# Designing a nanobody against a YkgJ family protein

The target is the YkgJ family cysteine cluster protein from Priestia megaterium.

Target sequence: MKDFKCTQCGDCCGPVPIAESELAKLKEAVQAMPNRLVSRLKSQKRNEMLCIFYDKKYKQCAVYESRPEICKMFGFYQGMQCDNNPGHATKSLGEGNKRLKEHQTNPAGILSISVGWDELLSK

Starting nanobody, numbered sequentially along the chain: QVQLQESGGGLVQPGGSLRLSCAASGSISSYLYVGWYRQAPGKQREPVAISRSSGKLYYAEPVKGRFTISRDNAQNKVYLQMNSLKPEDTAVYYCWLFDLSTFTDSWGQGTQVTVSS

This is the structural model for those sequences.
Amino acid sequence: MKDFKCTQCGDCCGPVPIAESELAKLKEAVQAMPNRLVSRLKSQKRNEMLCIFYDKKYKQCAVYESRPEICKMFGFYQGMQCDNNPGHATKSLGEGNKRLKEHQTNPAGILSISVGWDELLSK
Amino acid sequence: QVQLQESGGGLVQPGGSLRLSCAASGSISSYLYVGWYRQAPGKQREPVAISRSSGKLYYAEPVKGRFTISRDNAQNKVYLQMNSLKPEDTAVYYCWLFDLSTFTDSWGQGTQVTVSS
Repeated sequence: MKDFKCTQCGDCCGPVPIAESELAKLKEAVQAMPNRLVSRLKSQKRNEMLCIFYDKKYKQCAVYESRPEICKMFGFYQGMQCDNNPGHATKSLGEGNKRLKEHQTNPAGILSISVGWDELLSK
Repeated sequence: QVQLQESGGGLVQPGGSLRLSCAASGSISSYLYVGWYRQAPGKQREPVAISRSSGKLYYAEPVKGRFTISRDNAQNKVYLQMNSLKPEDTAVYYCWLFDLSTFTDSWGQGTQVTVSS
């Protein structure tokens, strides 16, 4: 079995539901960003509803280590195969649902849609 | 729970074309993955084409270049244009929808596609 290796290509980077605890972690990550990085991410053009944190200049997720849980799950569950890591999407949806209980009980919204820079920069 | 209804299947000769439609009873907003699976007799159900919420498209290798998925979020419809059909494409085709926020899916009842001379 080949190891899963994310190339940060951005193909799966779109709006995702997040929980309140994940919003809090993303706010901390944004507070730690250099102002120039925040400015670049806010001003870059994005086709479609691509994630606001995907840095097109450096082709990487600007918050990779603080990714929401769903982003960490991509490529491992039936229905969300990673094209660069085929054959790893074997876990059942029920297994994934169990990891997302907070998203049901304490949702914070949809990153890049209802949760954007105004919310992320607020206290 | 969103309900899905497929249409557009039928009998077609090799090399022909069909366009499948899937009508959803509710929103298929950008946070849902939507697509098509198929199941041939005696085989497991397999993915054919998936439209992700970001707009990125997945196609199974056997159908690349011949099939095109599209969605109409305003009308809550998903389409599969199937060109250059081969006998190997014979299967029941299912519309499929995946809700990322609950990690649950929904399936249509299926529509038969038969490619035969």

All structures and outcomes described here come from computational predictions of the binding interface, not from measurements.

## CDR1 and CDR2

The first design combines Y33→W/S53→G/G55→S in the binder's CDR1 and CDR2, and the modelled interface deteriorates. Beforehand, Y33 rests against target M80, S53 grazes target P15 and M49, and G55 has no consistent partner. The variant cannot be placed reliably on the target, so the effect of the larger ring cannot be separated from that of moving a flexible glycine within the loop.

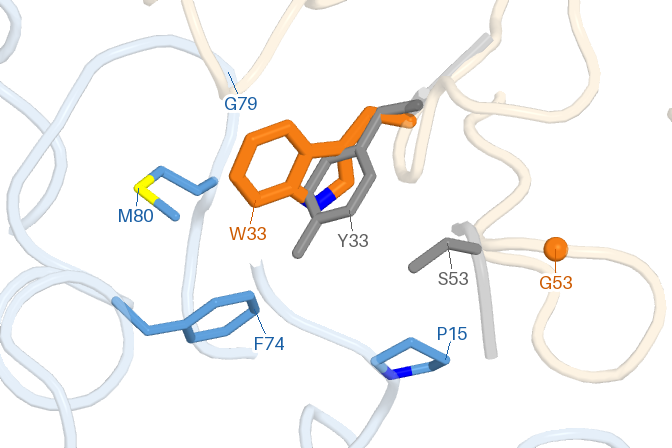
Y33→W/S53→G overlaid on the earlier pose near target P15, F74, G79 and M80, with old side chains gray, new ones orange and target residues blue. Here and below, any dashes link polar atoms that lie close in one sampled model; the description keeps to bonds found in a majority of the models.

With S53→V/T104→S, again made from the starting design, the modelled interface also deteriorates. Both original residues are marginal contacts: S53 beside target P15 and M49, and T104, in CDR3, beside target L93. No dependable binding pose emerges, and such light contacts do not explain the loss.

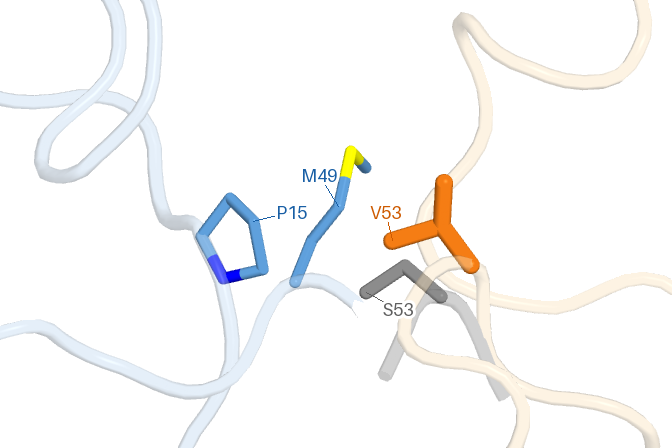
S53→V overlaid on the earlier pose, beside target P15 and M49.

The CDR1 mutation Y31→R improves the modelled interface. The tyrosine has no persistent contact, and the arginine only brushes target I110. A long, charged side chain may suit this edge of the site, but the contacts offer little explanation. R31 is carried forward.

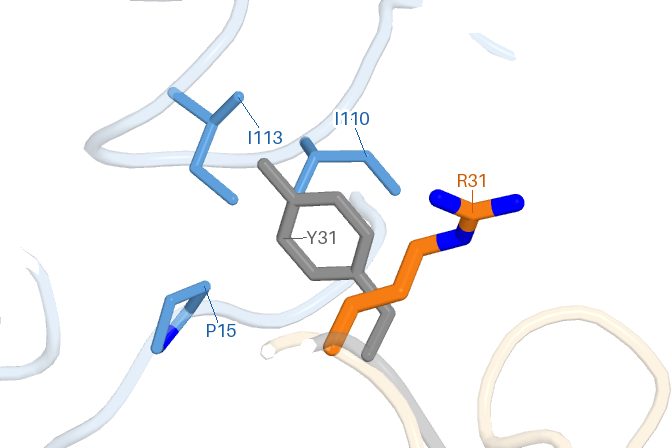
Y31→R near target P15, I110 and I113.

## CDR3 and its neighbouring loops

Adding L100→R/S101→L/F103→M in CDR3 improves the modelled interface again, and the binder shifts its pose. Where binder L100 lay against target P17, R100 hydrogen bonds to the backbone of target C12 and P15 and packs against G14 and F74. Arginine suits exposed backbone because its guanidinium group can donate hydrogen bonds to several carbonyl oxygens at once. Binder S101 only skimmed target P17 and I110, whereas L101 makes nonpolar contact with target P15 and I113.

Binder F103 sat among target M73, Y77, M80, L93, G96, N97 and L100. The more flexible M103 settles against target I70, M73, M80 and L100, and its backbone hydrogen bonds to target N97. Elsewhere, binder R31 now meets target M49, while binder S54 and T102 lose their hydrogen bonds to target D11 and N97, respectively. This design alone cannot apportion the credit, and all three mutations enter the best design so far.

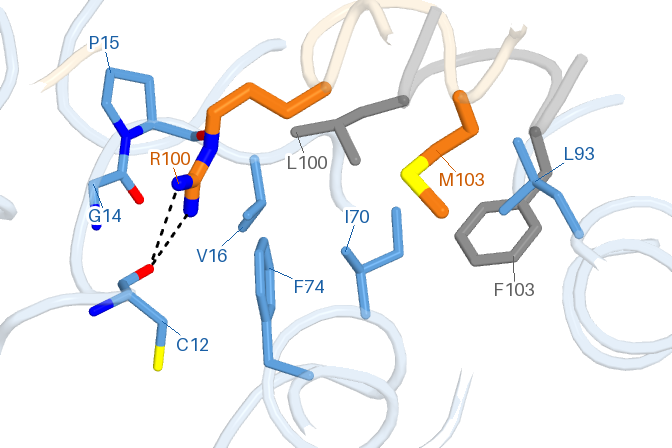
L100→R/F103→M among target C12, G14, P15, I70 and F74.

Under R31→K/M103→L/D105→F, the modelled interface deteriorates sharply. In the best design so far, R31 forms a salt bridge with target E48 and touches M49, M103 occupies the nonpolar patch around target M73, and D105, in CDR3, lies against target L93. Lysine keeps the charge but shortens the reach, leucine adds a branch, and phenylalanine replaces an acid with a ring. Any of these could be responsible, and the variant has no trustworthy pose to inspect.

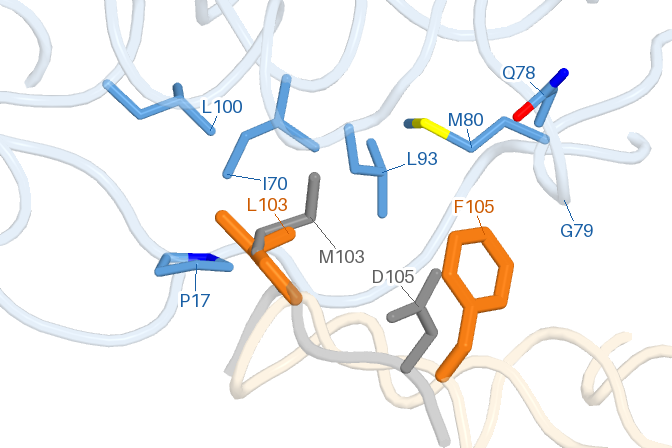
M103→L/D105→F with target I70, M80, L93 and L100.

The pair R52→K/R100→T likewise causes a large deterioration, leaving the binder's position uncertain. It alters two polar attachments together: R52 in CDR2, which forms a salt bridge with target D83 and a hydrogen bond to the backbone of Q81, and R100, which holds the backbone of target C12 and P15. Threonine is probably too short to replace arginine there, although this design does not isolate either mutation.

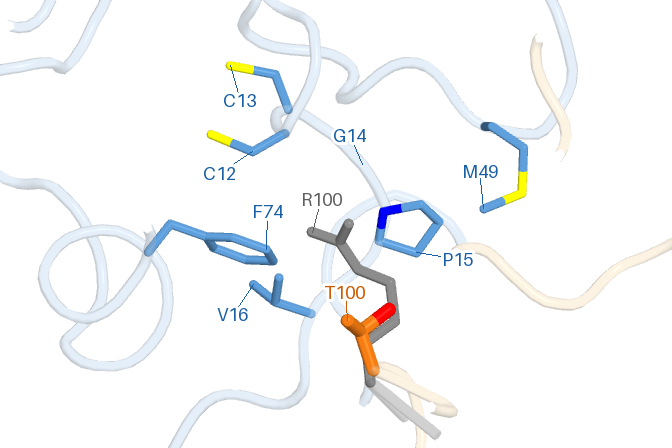
R100→T beside target C12, G14, P15 and F74.

When R100→L is made alone, the modelled interface deteriorates greatly, and no reliable pose remains. A leucine side chain cannot hydrogen bond to the backbone of target C12 and P15, which suggests that the shifted pose depends on those bonds. The starting design does adopt a pose with leucine here, but with different neighbours in CDR3. R100 stays.

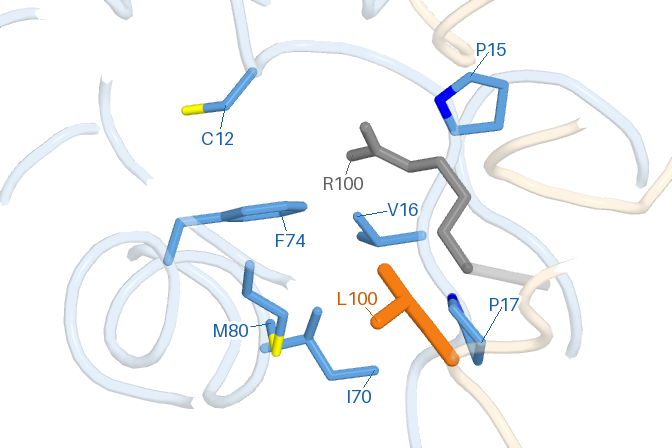
R100→L with target C12, P15, P17 and F74.

The CDR2 mutation S53→R makes the modelled interface deteriorate. Serine only grazes target M49, whereas arginine packs against it and hydrogen bonds to the backbone of target C13 and M49. Binder Y58 also gains a hydrogen bond to target Q81. These gains do not explain the result, though confining a large, charged side chain may carry an offsetting cost. More contacts need not mean a better design, and S53 is retained.

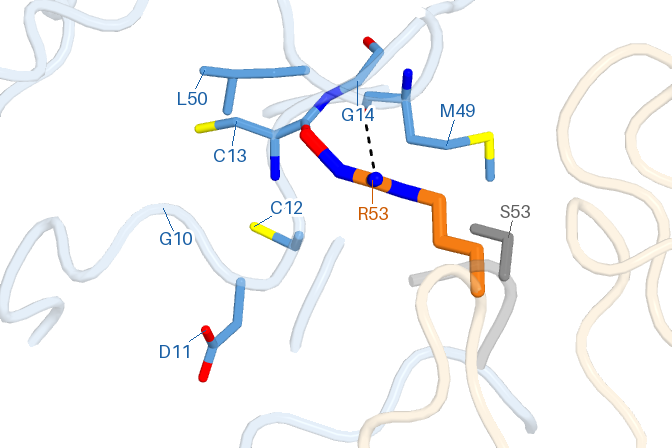
S53→R near target D11, C13, G14 and M49.

Next comes L57→R/F98→M/L101→F, and the modelled interface deteriorates severely. L57, in CDR2, has only a glancing contact with target D83, but the CDR3 residues make nonpolar contacts: F98 with target M80 and L93, and L101 with target P15 and I113. Removing a ring at one site and adding one at the other may spoil the fit even though both remain hydrophobic. Without a credible pose, the cause is unresolved.

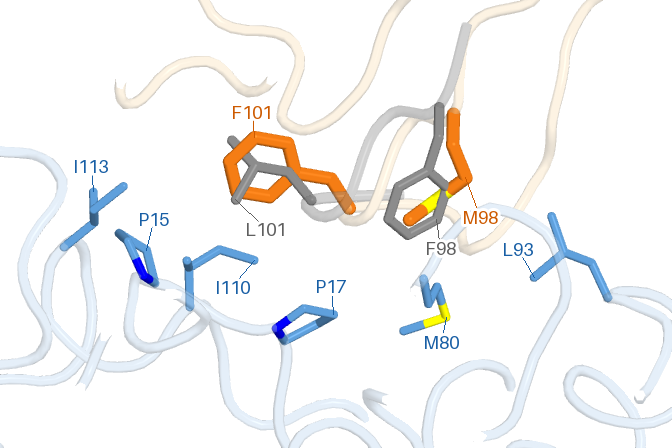
F98→M/L101→F with target P15, M80, L93 and I113.

A large deterioration also follows R31→Y/R100→G/L101→K, and the prediction does not settle on a pose. Tyrosine cannot keep the salt bridge to target E48, glycine has no side chain to reach the backbone of target C12 and P15, and lysine brings a charge to the nonpolar contact with target P15 and I113. Given the result of R100→L, losing R100 may be enough by itself.

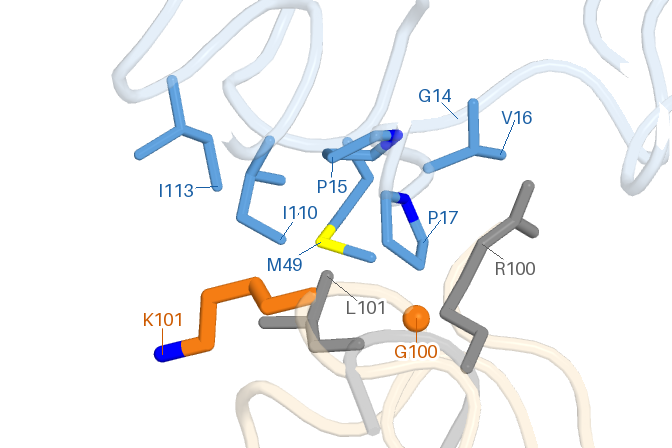
R100→G/L101→K near target G14, P15, I110 and I113.

With the single mutation R100→H, the modelled interface again deteriorates steeply, and the binder cannot be positioned with confidence. Histidine can donate hydrogen bonds, but it is shorter than arginine and mostly uncharged at neutral pH. Polarity alone therefore seems insufficient to engage the backbone of target C12 and P15 while also lying against G14 and F74.

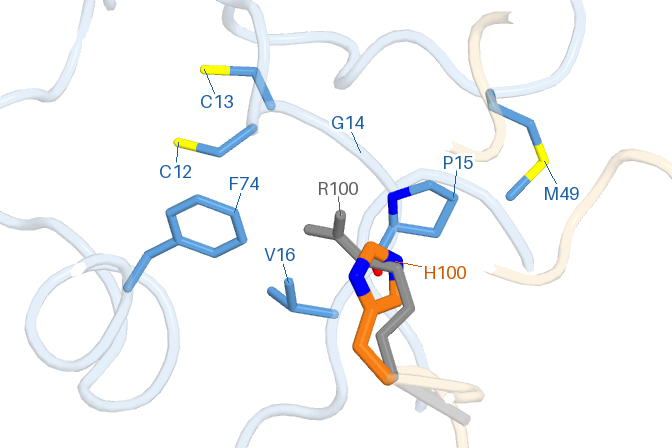
R100→H beside target C12, G14, P15 and F74.

## Around the target's Q78 to D83 loop

The CDR2 charge reversal R52→E makes the modelled interface deteriorate greatly. Arginine pairs with target D83 and donates a hydrogen bond to the backbone of Q81, and a glutamate side chain can do neither. No reliable pose is found, but repulsion from target D83 and nearby D11 is a likely reason.

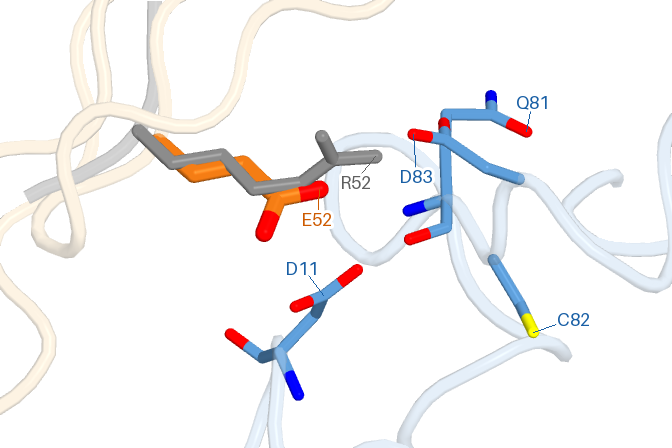
R52→E overlaid on the earlier pose, with target D11, Q81, C82 and D83.

For F98→V/M103→F in CDR3, the deterioration is also large, and the pose is undetermined. Valine offers less surface than F98 to target M80 and L93, while phenylalanine is more rigid than the methionine fitted among target I70, M73, M80 and L100. Because the starting design accommodates F103, a ring is not excluded there in general. The fault may lie with V98, or with F103 in the altered loop.

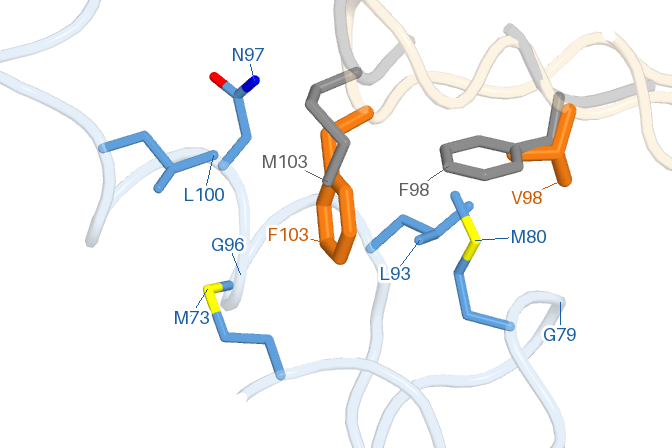
F98→V/M103→F among target M73, M80, L93, N97 and L100.

At the base of CDR3, W96→F improves the modelled interface. Both rings rest on target G79, so the visible differences lie elsewhere. Binder Y58 gains contact with target D83, binder F98 with target F74, and binder W107 with target Q78, while binder K56 loses a salt bridge to target D83. The smaller ring may let its neighbours settle closer to the target. F96 joins the best design so far.

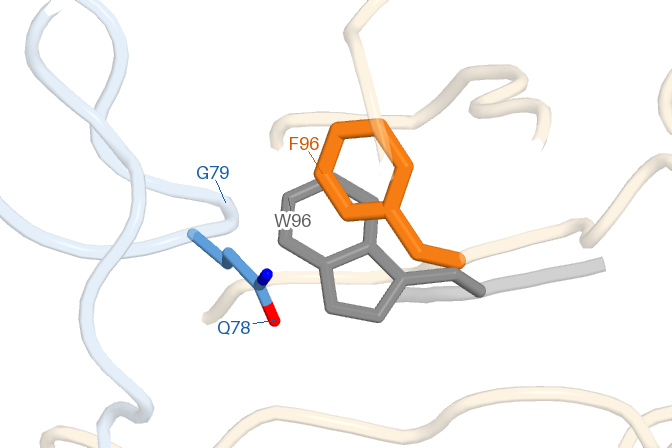
W96→F beside target Q78 and G79.

Repeating R100→L in this new background makes the modelled interface deteriorate sharply once more. The side chain that bonds to the backbone of target C12 and P15 is gone, and no dependable pose survives. The packing gained with F96 apparently cannot compensate.

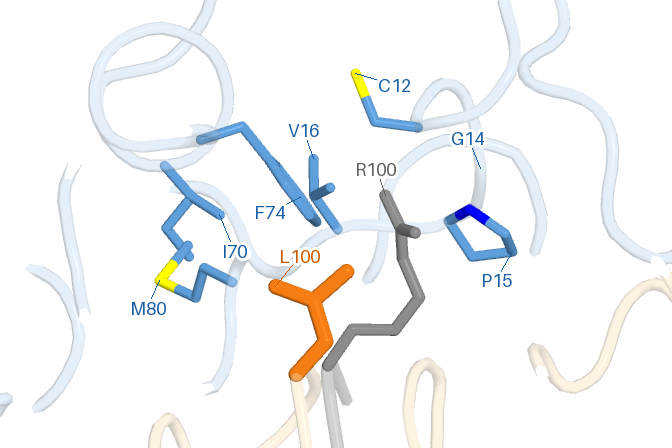
R100→L with target C12, G14, P15, I70 and F74.

F98→Y adds only a hydroxyl group to CDR3, and the modelled interface deteriorates greatly. Tyrosine keeps the contacts with target M80 and L93 but loses F74. Binder M103 also gives up target M73 and M80 and its backbone hydrogen bond to N97, touching target P17 and H103 instead, while binder R100 gains contact with target V16. The hydroxyl probably fits poorly in these nonpolar surroundings and displaces the neighbouring part of the loop. F98 is kept.

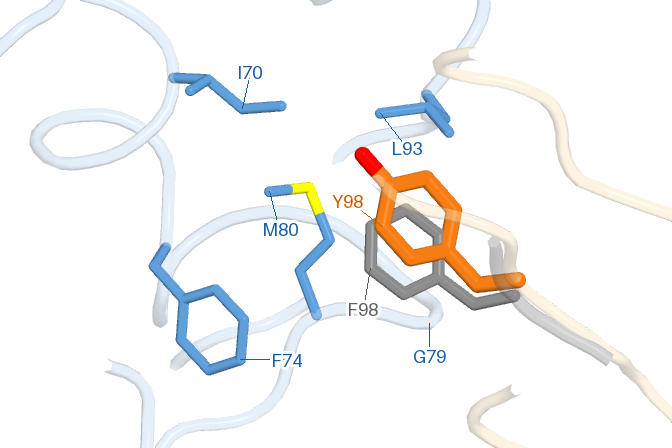
F98→Y among target I70, F74, G79, M80 and L93.

With I50→V/R52→K in CDR2, the modelled interface improves. Valine preserves the isoleucine's contact with target Q81. At this stage R52 pairs only with target D83, whereas K52 forms salt bridges with both D11 and D83 and lies against target D11 and Q81. Binder S54 gains a hydrogen bond to target D11, while binder K56 loses its salt bridge to that residue and binder P47 loses contact with target Q81.

Lysine may fit better between the two acids, though its contribution cannot be separated from that of V50. Its success in this pair also suggests that threonine was the main problem in R52→K/R100→T. Both V50 and K52 are carried forward.

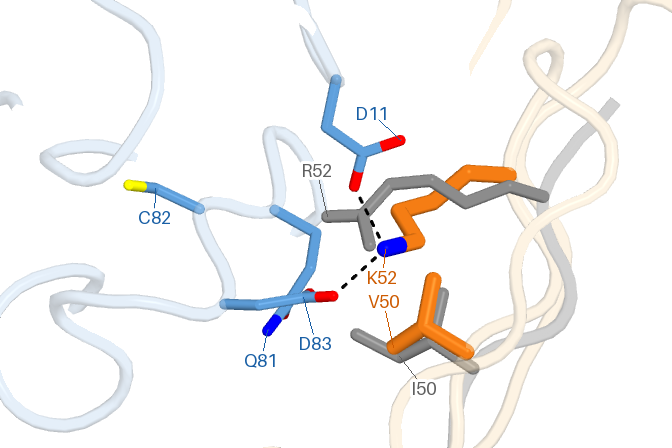
I50→V/R52→K with target D11, Q81, C82 and D83.

## The whole interface

The best design overall carries Y31→R/I50→V/R52→K/W96→F/L100→R/S101→L/F103→M. Its modelled interface is greatly improved over the start and is predicted with confidence.

Final sequence: QVQLQESGGGLVQPGGSLRLSCAASGSISSRLYVGWYRQAPGKQREPVAVSKSSGKLYYAEPVKGRFTISRDNAQNKVYLQMNSLKPEDTAVYYCFLFDRLTMTDSWGQGTQVTVSS

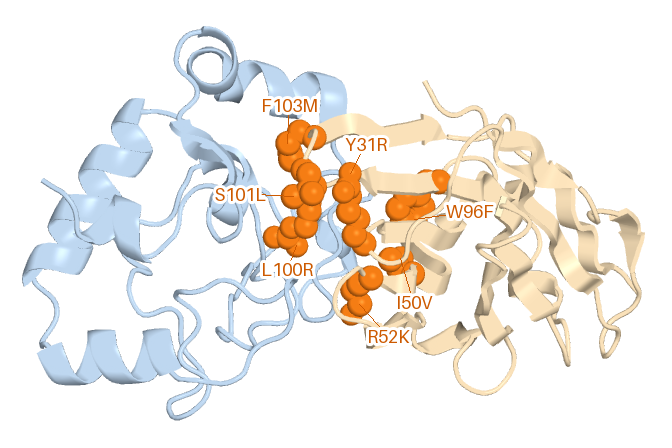
The whole final complex, with the target pale blue, the binder pale orange and the side chains that differ from the start as orange spheres.

The predictions favor a binder that combines two polar attachments with closely fitted nonpolar packing. One attachment is arginine at binder position 100, which hydrogen bonds to the backbone of target C12, G14 and P15. The other is a positive side chain at binder position 52, facing target D11 and D83, where lysine together with V50 does best.

For the packing, they favor phenylalanine at binder position 98, against target F74, G79, M80 and L93, and phenylalanine over tryptophan at position 96, on target G79. Binder L101 covers target P15, I110 and I113, and binder M103 covers target I70, M73, M80 and L100, although neither is tested alone. At the edge of the site, arginine is preferred to tyrosine at binder position 31.

The changes to avoid in this binder, according to the predictions, are a shorter or uncharged replacement for R100, an acid at position 52 and a hydroxyl on the ring of F98. Position 53 is best left as serine, since arginine fares worse despite its added contacts, and glycine and valine appear only in combinations that deteriorate.